A binder for this site on a SnoaL-like domain-containing protein from Cytophagales must fit a chemically mixed surface. Helix, strands and loops present aromatic and aliphatic groups alongside amides and carboxylates. Covering the nonpolar groups releases ordered water, but burying the polar ones is costly unless they find new hydrogen-bond partners.

Target sequence: MDSYQAKKLVTDYIEAYNRFDVAGMMAPLHDEVTFRNVAGGEVSLTTHGKAEFQAQAEQAKQYFSQREQRVTDWQIADNRVEVLIDYSAVAAMDFPNGLKTGDTLQLQGKSVFQFADGKIIAIDDIS

Starting nanobody: QVQLVESGGGLVQPGRSLRLSCAASGYSLIGGILAWYRQAPGKQRELVASILDARAIYYADSVKGRFTISRDNGKNTVYLQMNSLKPEDTAVYYCNVYDKDYWGQGTQVTVSS

Predicted complex (target, then binder):
């Protein structure tokens, strides 16, 4: 897969995320996609396949009234795209850690994408 | 019906580790805000850790750096890895699905020499 095609798949995924468009997020995904959250060097959440990904993504829509992954850097290699992300969101509910409805959340993170059969087959969201 | 069942508690010496598990039935944990609380005798229940995803993980100051919350959506299970245990960590530990207010019955952790 060439770098233009890889960047387009990742861009389509991130733009769909920012629109709360789960179908758009799934369109560039391989049927066997794995998704992982990694925090502090440890895997904290994993989904396997589109069905688990869809269920996670649909439920995640209720927690924030606004969300944005803004790419600040791209590193593209054979079969691998890394992006640095400035993440922002507005809470739509009260969270157990004290974040209240309407509060903003801002962080920096990294996402790593891998590809098979012209689709995204692995996503690691690292913070 | 929805059930949350904690396991992995026990009696351990200070400095040792335990791993708590909470398995859910009748409800999918996918996408939920999951939490561990604890309650020591004579004290109010306190939040220990919570997780939505990598961007929304919280730890109480008293356990930060020692405890790790994680989830395995394929096993419908949330975990609490508790390292470097102290006598002050002695409590009943409860798992919780925060956004639905589901609670387990708890598992006892006792840290004593």
């Amino acid at each position: 897969m060439d770098s233009y095609q890889a960047k387009k798949l990742v861009t389509d995924y991130i733009e769909a995320y920012n629109r709360f468009d789960v179908a758009g997020m799934m369109a560039p995904l391989h049927d066997e996609v794995t998704f992982r959250n990694v925090a502090g060097g440890e895997v904290s959440l994993t989904t396997h396949g589109k069905a688990e990904f869809q269920a996670q993504a649909e439920q995640a829509k209720q927690y924030f009234s606004q969300r944005e992954q803004r790419v600040t850097d791209w590193q593209i290699a054979d079969n691998r795209v890394e992006v640095l992300i400035d993440y922002s969101a507005v809470a739509a509910m009260d969270f157990p850690n004290g974040l209240k409805t309407g509060d903003t959340l801002q962080l920096q993170g990294k996402s790593v994408f891998q590809f098979a059969d012209g689709k995204i087959i692995a996503i690691d969201d690292i913070s | 019906q929805v059930q949350l069942v904690e396991s992995g508690g026990g009696l351990v010496q200070p400095g040792r580790s335990l791993r708590l598990s909470c398995a859910a039935s009748g409800y999918s944990l996918i996408g939920g805000i999951l939490a561990w609380y604890r309650q020591a005798p004579g004290k109010q229940r306190e939040l220990v850790a919570s997780i939505l995803d990598a961007r929304a993980i919280y730890y109480a100051d008293s356990v930060k750096g020692r405890f790790t919350i994680s989830r395995d959506n394929g096993k419908n299970t949330v975990y609490l890895q508790m390292n470097s245990l102290k006598p002050e960590d002695t409590a009943v530990y409860y798992c919780n699905v925060y956004d639905k207010d589901y609670w387990g019955q708890g598992t006892q952790v006792t840290v004593s020499s």

Residues are numbered sequentially along each chain, rather than by an antibody scheme. The structures are computed, and each effect comes from comparing modelled interfaces, not from measurement. Every variant is built on the current lead, initially the starting nanobody, and its mutations are discarded unless it takes over that role.

## Variant 1

The first variant combines p.Arg55Trp in CDR2 with p.Asp99Asn in CDR3. Arg55 lies against the target's Tyr87 and Leu107 and forms a salt bridge with its Asp125, while Asp99 hydrogen-bonds to target Tyr63. The pair is predicted to boost binding and becomes the current lead. Trp55 covers target Ile85, Tyr87, Leu107 and Asp125, whereas Asn99 only grazes target Met93. A broad indole ring plausibly suits these largely nonpolar strand residues, though either mutation could contribute.

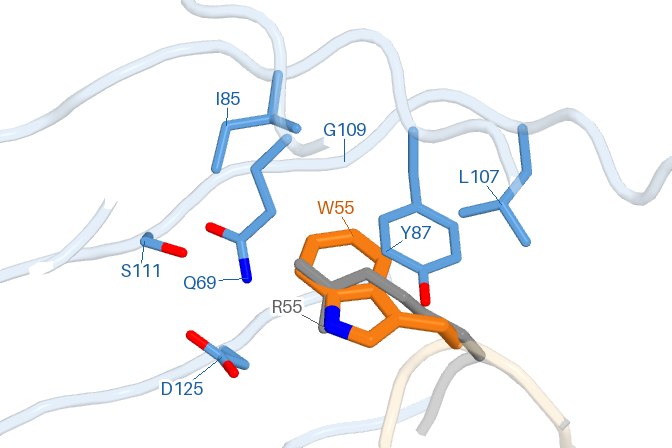
The p.Arg55Trp site near target Ile85, Tyr87, Leu107 and Asp125, with the old side chain gray, the new one orange and target residues blue. Throughout, dashed lines are the polar contacts of just the one model drawn; the text follows the consensus of the predictions, so the two can differ.

## Variant 2

Next come p.Gly32Leu in CDR1, p.Ala54Gly in CDR2 and p.Asn99Pro. Gly32 and Asn99 skim target Tyr63 and Met93, respectively; Ala54 rests on target Asn37 and Asp125, its backbone bonding to target Ser127. The result is a predicted loss. Gly54 makes backbone hydrogen bonds but loses the packing, Leu32 makes only glancing contact, and Pro99 has no steady partner. Removing the methyl group may matter, as may proline's constraint on CDR3.

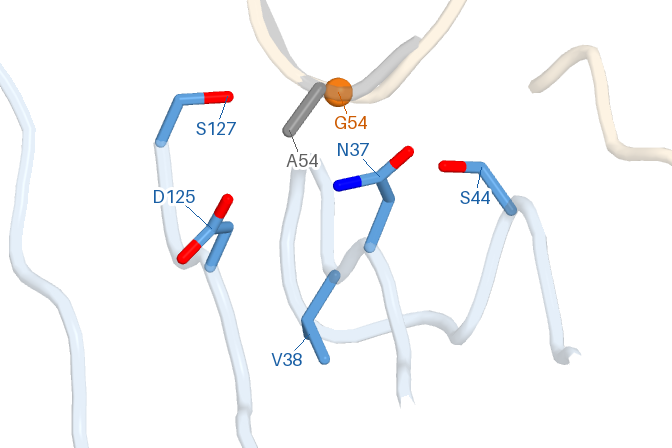
Mutation p.Ala54Gly beside target Asn37, Asp125 and Ser127.

## Variant 3

In CDR2, p.Ile51Phe replaces a side chain that touches Ser44 on a target strand. This is predicted to diminish binding. Phe51 still meets Ser44, but binder Leu52 leaves target Tyr63 for Phe95 and Pro96, and Ala54 loses its packing. The larger ring appears to displace its neighbours.

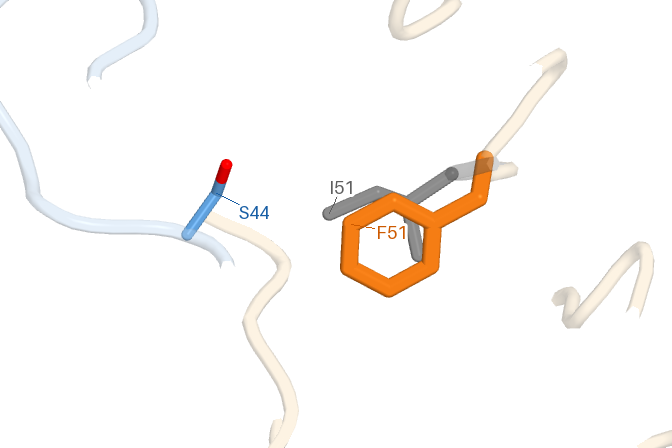
Mutation p.Ile51Phe beside target Ser44.

## Variant 4

Here p.Gly31Ala in CDR1 accompanies p.Ser50Arg in CDR2. The Gly31 backbone hydrogen-bonds to Gln56 and Tyr63 on the target helix, and Ser50 brushes target Pro96. A large predicted loss follows, with no reliable bound structure. Either the added methyl group or the long, charged arginine could crowd the interface.

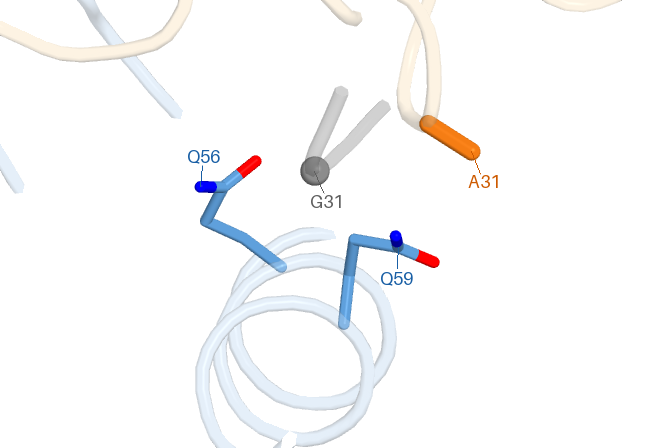
Mutation p.Gly31Ala near target Gln56 and Gln59.

## Variant 5

This variant joins p.Gly31Pro, p.Ala54Thr and, in CDR3, p.Tyr98His. Gly31 bonds to the target helix and Ala54 to target Ser127, while Tyr98 lies along the target loop from Met93 to Pro96, hydrogen-bonding to the Asp94 backbone. Predicted binding falls sharply, and the model finds no convincing placement. Proline lacks a backbone NH, threonine adds branching and histidine offers less surface, but their effects cannot be separated.

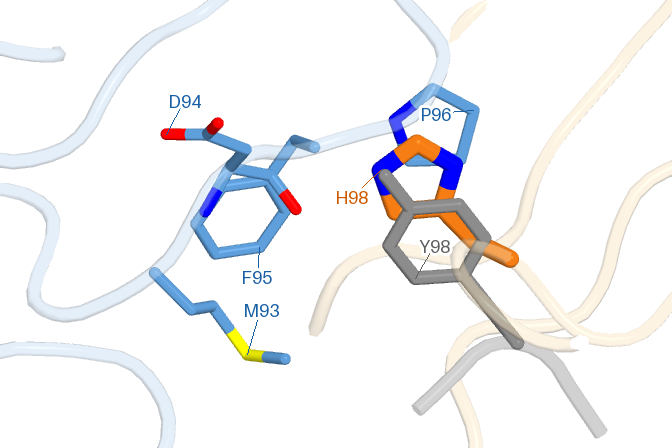
Mutation p.Tyr98His beside target Met93, Asp94, Phe95 and Pro96.

## Variant 6

Mutation p.Ile33Tyr in CDR1 is paired with p.Asp53Asn in CDR2. Ile33 nestles against target Tyr63, Phe95 and Pro96; Asp53 scarcely reaches target Asn37. Together they are predicted to diminish binding greatly, leaving the complex poorly defined. Since asparagine preserves aspartate's shape, the likelier explanation is that tyrosine overfills the space among the target's rings.

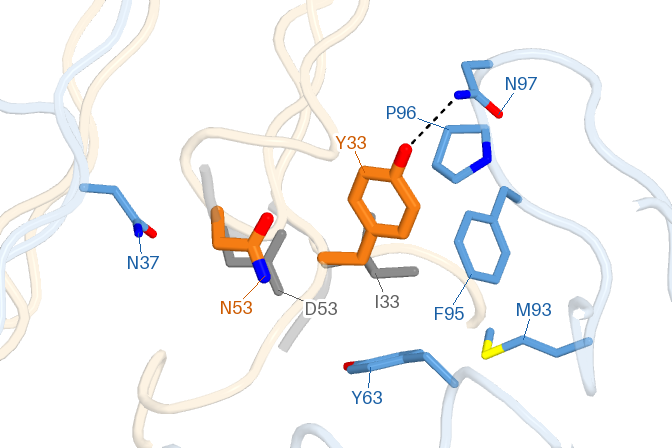
Mutations p.Ile33Tyr and p.Asp53Asn with target Asn37, Tyr63, Phe95 and Pro96.

## Variant 7

Alone, p.Tyr98Trp exchanges the ring that lies along the target's Met93 to Pro96 loop. It yields a predicted gain and is carried into the current lead. Trp98 keeps the hydrogen bond to the target's Asp94 backbone and packs against Asp94, Phe95 and Pro96. Although it adds no new partner, the indole probably fits the loop better while still supplying a hydrogen-bond donor.

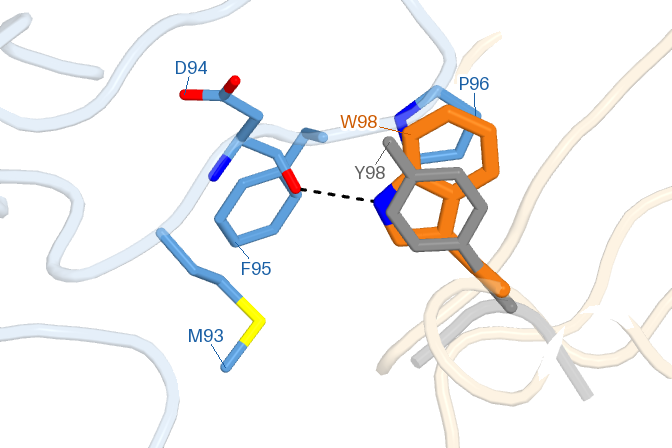
Mutation p.Tyr98Trp beside target Met93, Asp94, Phe95 and Pro96.

## Variant 8

Two CDR2 mutations, p.Ala54Leu and p.Tyr58Gln, alter the residue next to target Asn37, Asp125 and Ser127 and the ring resting on target Asn97. The predicted loss is large, and no dependable binding arrangement emerges. Leucine may be too bulky for its polar surroundings, or glutamine may replace the ring poorly.

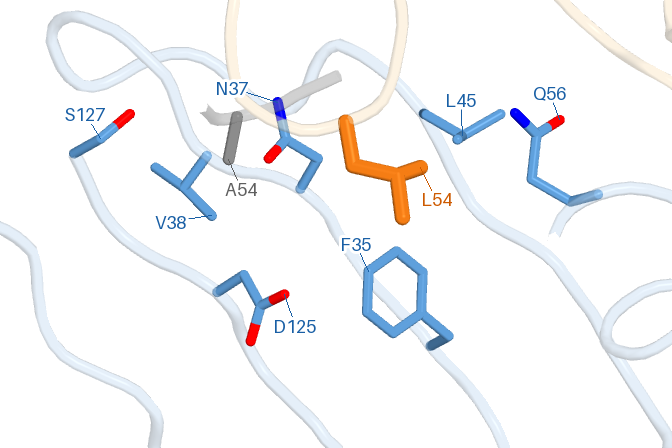
Mutation p.Ala54Leu near target Asn37, Asp125 and Ser127.

## Variant 9

The reversion p.Trp55Arg removes the indole from target Ile85, Tyr87, Leu107, Gly109 and Asp125. It is predicted to diminish binding severely, and the model cannot dock the nanobody with confidence. This isolates position 55 and suggests that nonpolar coverage is worth more here than a possible salt bridge.

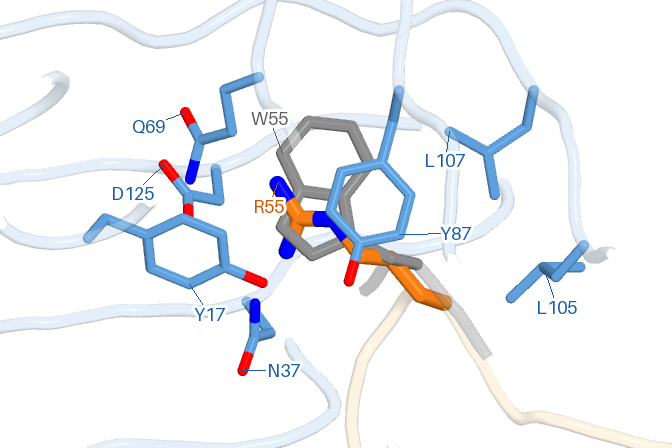
Mutation p.Trp55Arg near target Tyr87, Leu107 and Asp125.

## Variant 10

This variant combines p.Ile33Val, p.Asp53Asn and, in CDR2, p.Ala56Leu. Ile33 contacts target Tyr63, Phe95 and Pro96, Asp53 grazes target Asn37, and Ala56 just reaches target Phe64, Phe95 and Leu105. A predicted gain makes this the current lead. Val33 and Asn53 keep their predecessors' partners, while Leu56 now packs against Phe64 and Leu105, and Trp55 gains a hydrogen bond to the target's Ile126 backbone. Added hydrophobic burial is a plausible cause, though no mutation is isolated. That Asn53 is accommodated here further implicates Tyr33 in variant 6.

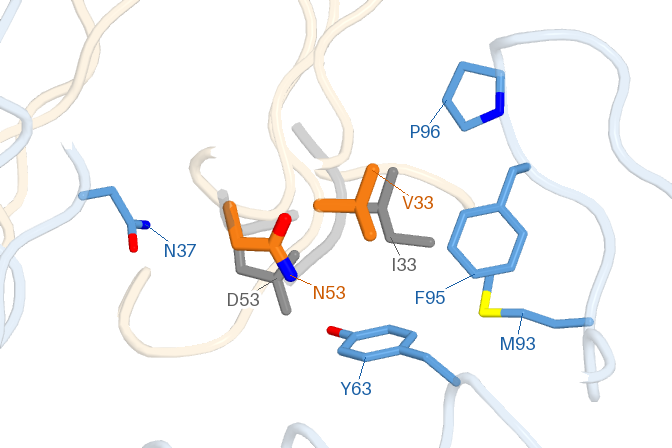
Mutations p.Ile33Val and p.Asp53Asn with target Asn37, Tyr63, Phe95 and Pro96.

## Variant 11

Now p.Trp55Arg is combined with p.Tyr58Phe. Trp55 spans the target strands from Gln69 to Ser127, and Tyr58 leans on target Asn97. The outcome is a large predicted loss. Arg55 forms a salt bridge with target Asp125 and a hydrogen bond to Ser111, but gives up Ile85 and Leu107; Phe58 keeps the Asn97 contact. As in variant 9, charge seems a poor substitute for the indole, although the missing hydroxyl at 58 may also count.

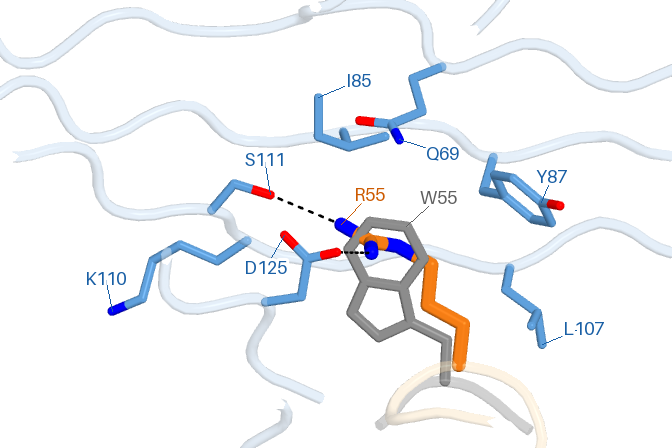
Mutation p.Trp55Arg near target Ile85, Tyr87, Leu107, Ser111 and Asp125.

## Variant 12

In CDR1, p.Ser28Thr adds a methyl group to a residue with no steady target partner. The model predicts a loss. Thr28 also stays clear of the target, and framework contacts shift a little, but the contacts do not explain the result.

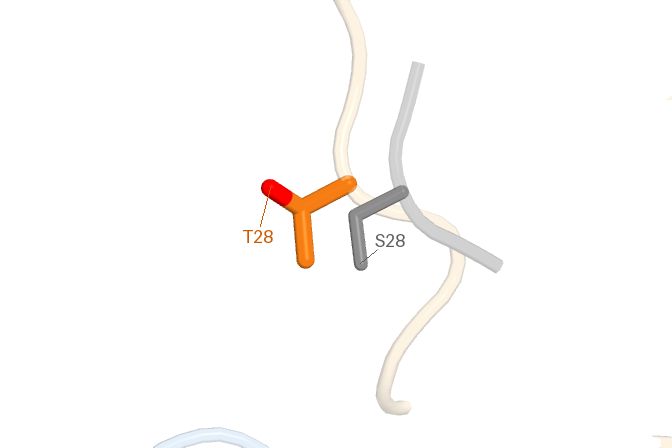
Mutation p.Ser28Thr, with no target residue near enough to draw.

## Variant 13

With p.Trp55Gly, the side chain covering target Ile85, Tyr87, Leu107 and their neighbours is removed altogether. Predicted binding drops steeply, and the nanobody has no well-defined position. The loss with arginine is therefore unlikely to reflect charge alone: the indole itself appears to anchor CDR2.

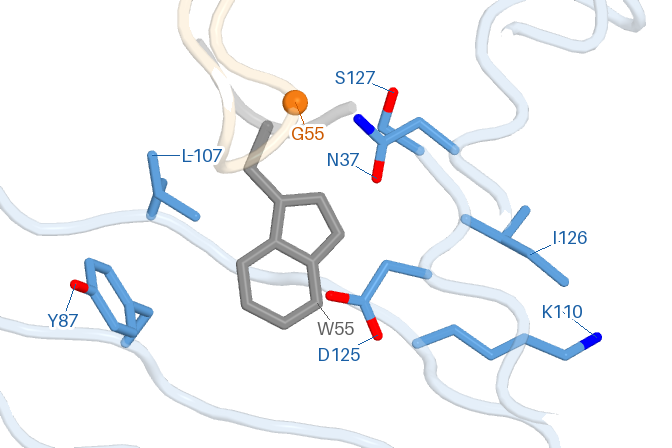
Mutation p.Trp55Gly near target Tyr87, Leu107 and Asp125, with the variant laid onto the current lead's pose.

## Variant 14

Mutation p.Ser50Gly trims a residue that now packs against target Pro96. It is predicted to diminish binding greatly. Gly50 makes no lasting contact, and neighbouring CDR2 contacts rearrange. Serine may both fill a small space beside the proline and steady the start of the loop.

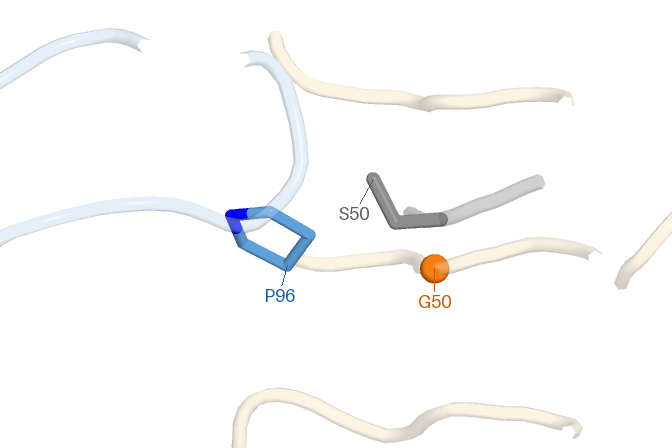
Mutation p.Ser50Gly beside target Pro96.

## Variant 15

Here p.Gly32Leu joins p.Tyr58Phe, changing residues that skim target Tyr63 and rest on target Asn97, respectively. The combination brings a large predicted loss. Leu32 brushes target Gln59 and Tyr63, Phe58 retains Asn97, and binder Ile30 loses target Thr47. These modest shifts do not account for so large an effect.

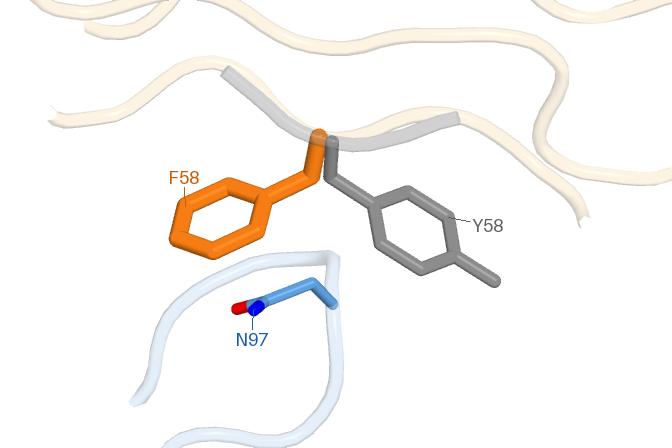
Mutation p.Tyr58Phe beside target Asn97.

## Variant 16

Mutation p.Ile51Asp puts a charge where isoleucine now only grazes target Ser44. Modelled binding declines sharply. Asp51 makes similarly faint contact, while binder Ile30 loses target Thr47 and Glu52. Together with variant 3, this suggests that isoleucine's shape and nonpolar character support the binding loops.

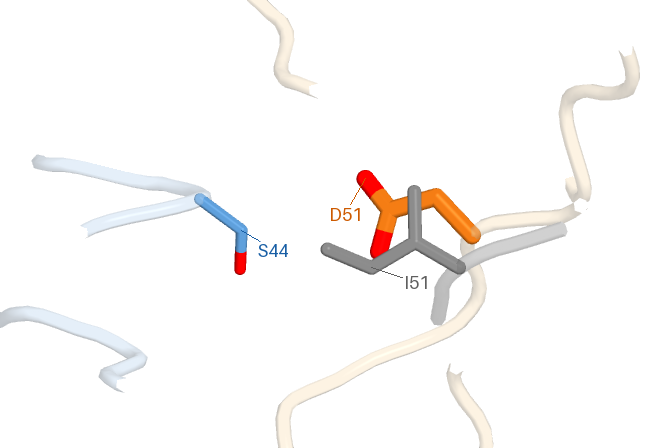
Mutation p.Ile51Asp beside target Ser44.

## Variant 17

This variant pairs p.Ala54Asp with p.Tyr58Phe. Ala54 sits against target Asn37, Asp125 and Ile126 and bonds to Ser127, while Tyr58 contacts target Asn97. The predicted loss is again large. Asp54 hydrogen-bonds to target Asn37 and Gln56 but brings its negative charge close to target Asp125. Repulsion is a likely contributor, although Phe58, still on Asn97, has appeared only in variants with large predicted losses.

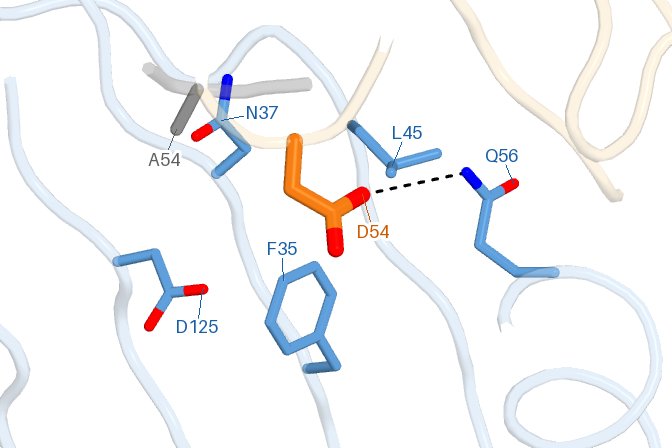
Mutation p.Ala54Asp near target Asn37, Gln56 and Asp125, with the old binder laid onto the new pose.

## Variant 18

Mutation p.Gly32Leu is now combined with p.Lys100Tyr in CDR3. Gly32 lightly touches target Tyr63, and Lys100 has no consistent partner. The pair is predicted to boost binding and becomes the current lead. Both new side chains graze target Gln59, and binder Asn99 gains a hydrogen bond to target Gln62. CDR3 may settle more favorably against the helix. Leu32 is evidently acceptable in this setting, which casts more suspicion on Phe58 in variant 15.

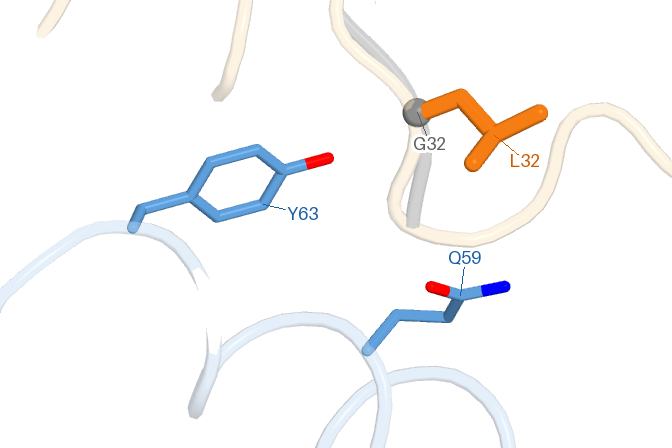
Mutation p.Gly32Leu near target Gln59 and Tyr63.

## Variant 19

Mutation p.Trp98Met replaces the ring that packs on target Asp94, Phe95 and Pro96 and bonds to the Asp94 backbone. A large predicted loss results. Met98 retains only Pro96. Hydrophobicity alone seems insufficient, since methionine supplies neither a flat face nor a hydrogen-bond donor.

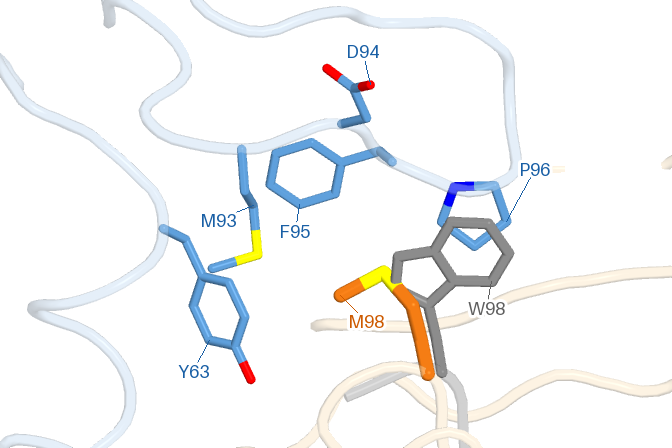
Mutation p.Trp98Met near target Asp94, Phe95 and Pro96.

## What the target asks of a binder

The best design is variant 18, with a confidently modelled interface and a large predicted gain over the start. It carries p.Gly32Leu, p.Ile33Val, p.Asp53Asn, p.Arg55Trp, p.Ala56Leu, p.Tyr98Trp, p.Asp99Asn and p.Lys100Tyr.

Final sequence: QVQLVESGGGLVQPGRSLRLSCAASGYSLIGLVLAWYRQAPGKQRELVASILNAWLIYYADSVKGRFTISRDNGKNTVYLQMNSLKPEDTAVYYCNVWNYDYWGQGTQVTVSS

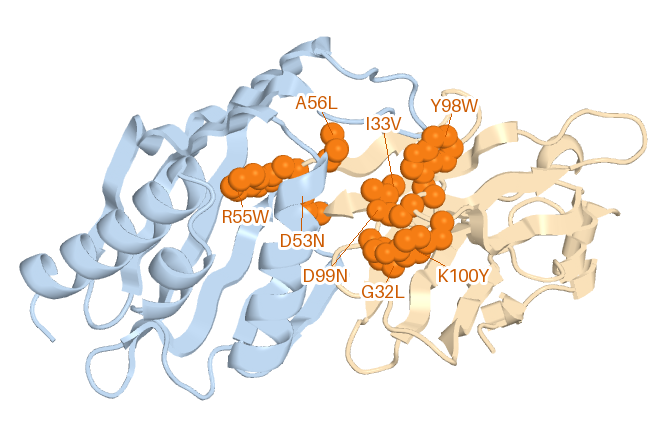
The final complex, with the target pale blue, the binder pale orange and side chains that differ from the start as orange spheres.

The predictions favor two tryptophan anchors, each combining broad packing with a hydrogen bond to the target backbone. Binder Trp55 covers the strand surface around target Ile85, Tyr87 and Leu107, and binder Trp98 lies along the target's Asp94 to Pro96 loop. Single mutations also support keeping the binder's Ser50, Ile51 and, for unclear reasons, Ser28.

Combined mutations give less certain guidance. They favor a compact aliphatic residue at binder position 33 against target Tyr63, Phe95 and Pro96, leucine at 56 against target Phe64, and asparagine at 99 bonding to target Gln62 and Tyr63. They also support retaining the binder's Gly31 by the helix, Ala54 by target Asn37 and Asp125, and Tyr58 on target Asn97.

The predictions argue against trading the anchor rings for flexible chains or glycine, adding bulk at binder positions 31, 33, 50, 51 or 54, and placing a carboxylate at 51 or beside target Asp125. Even a salt bridge to that aspartate is not expected to repay the loss of a well-fitted aromatic ring.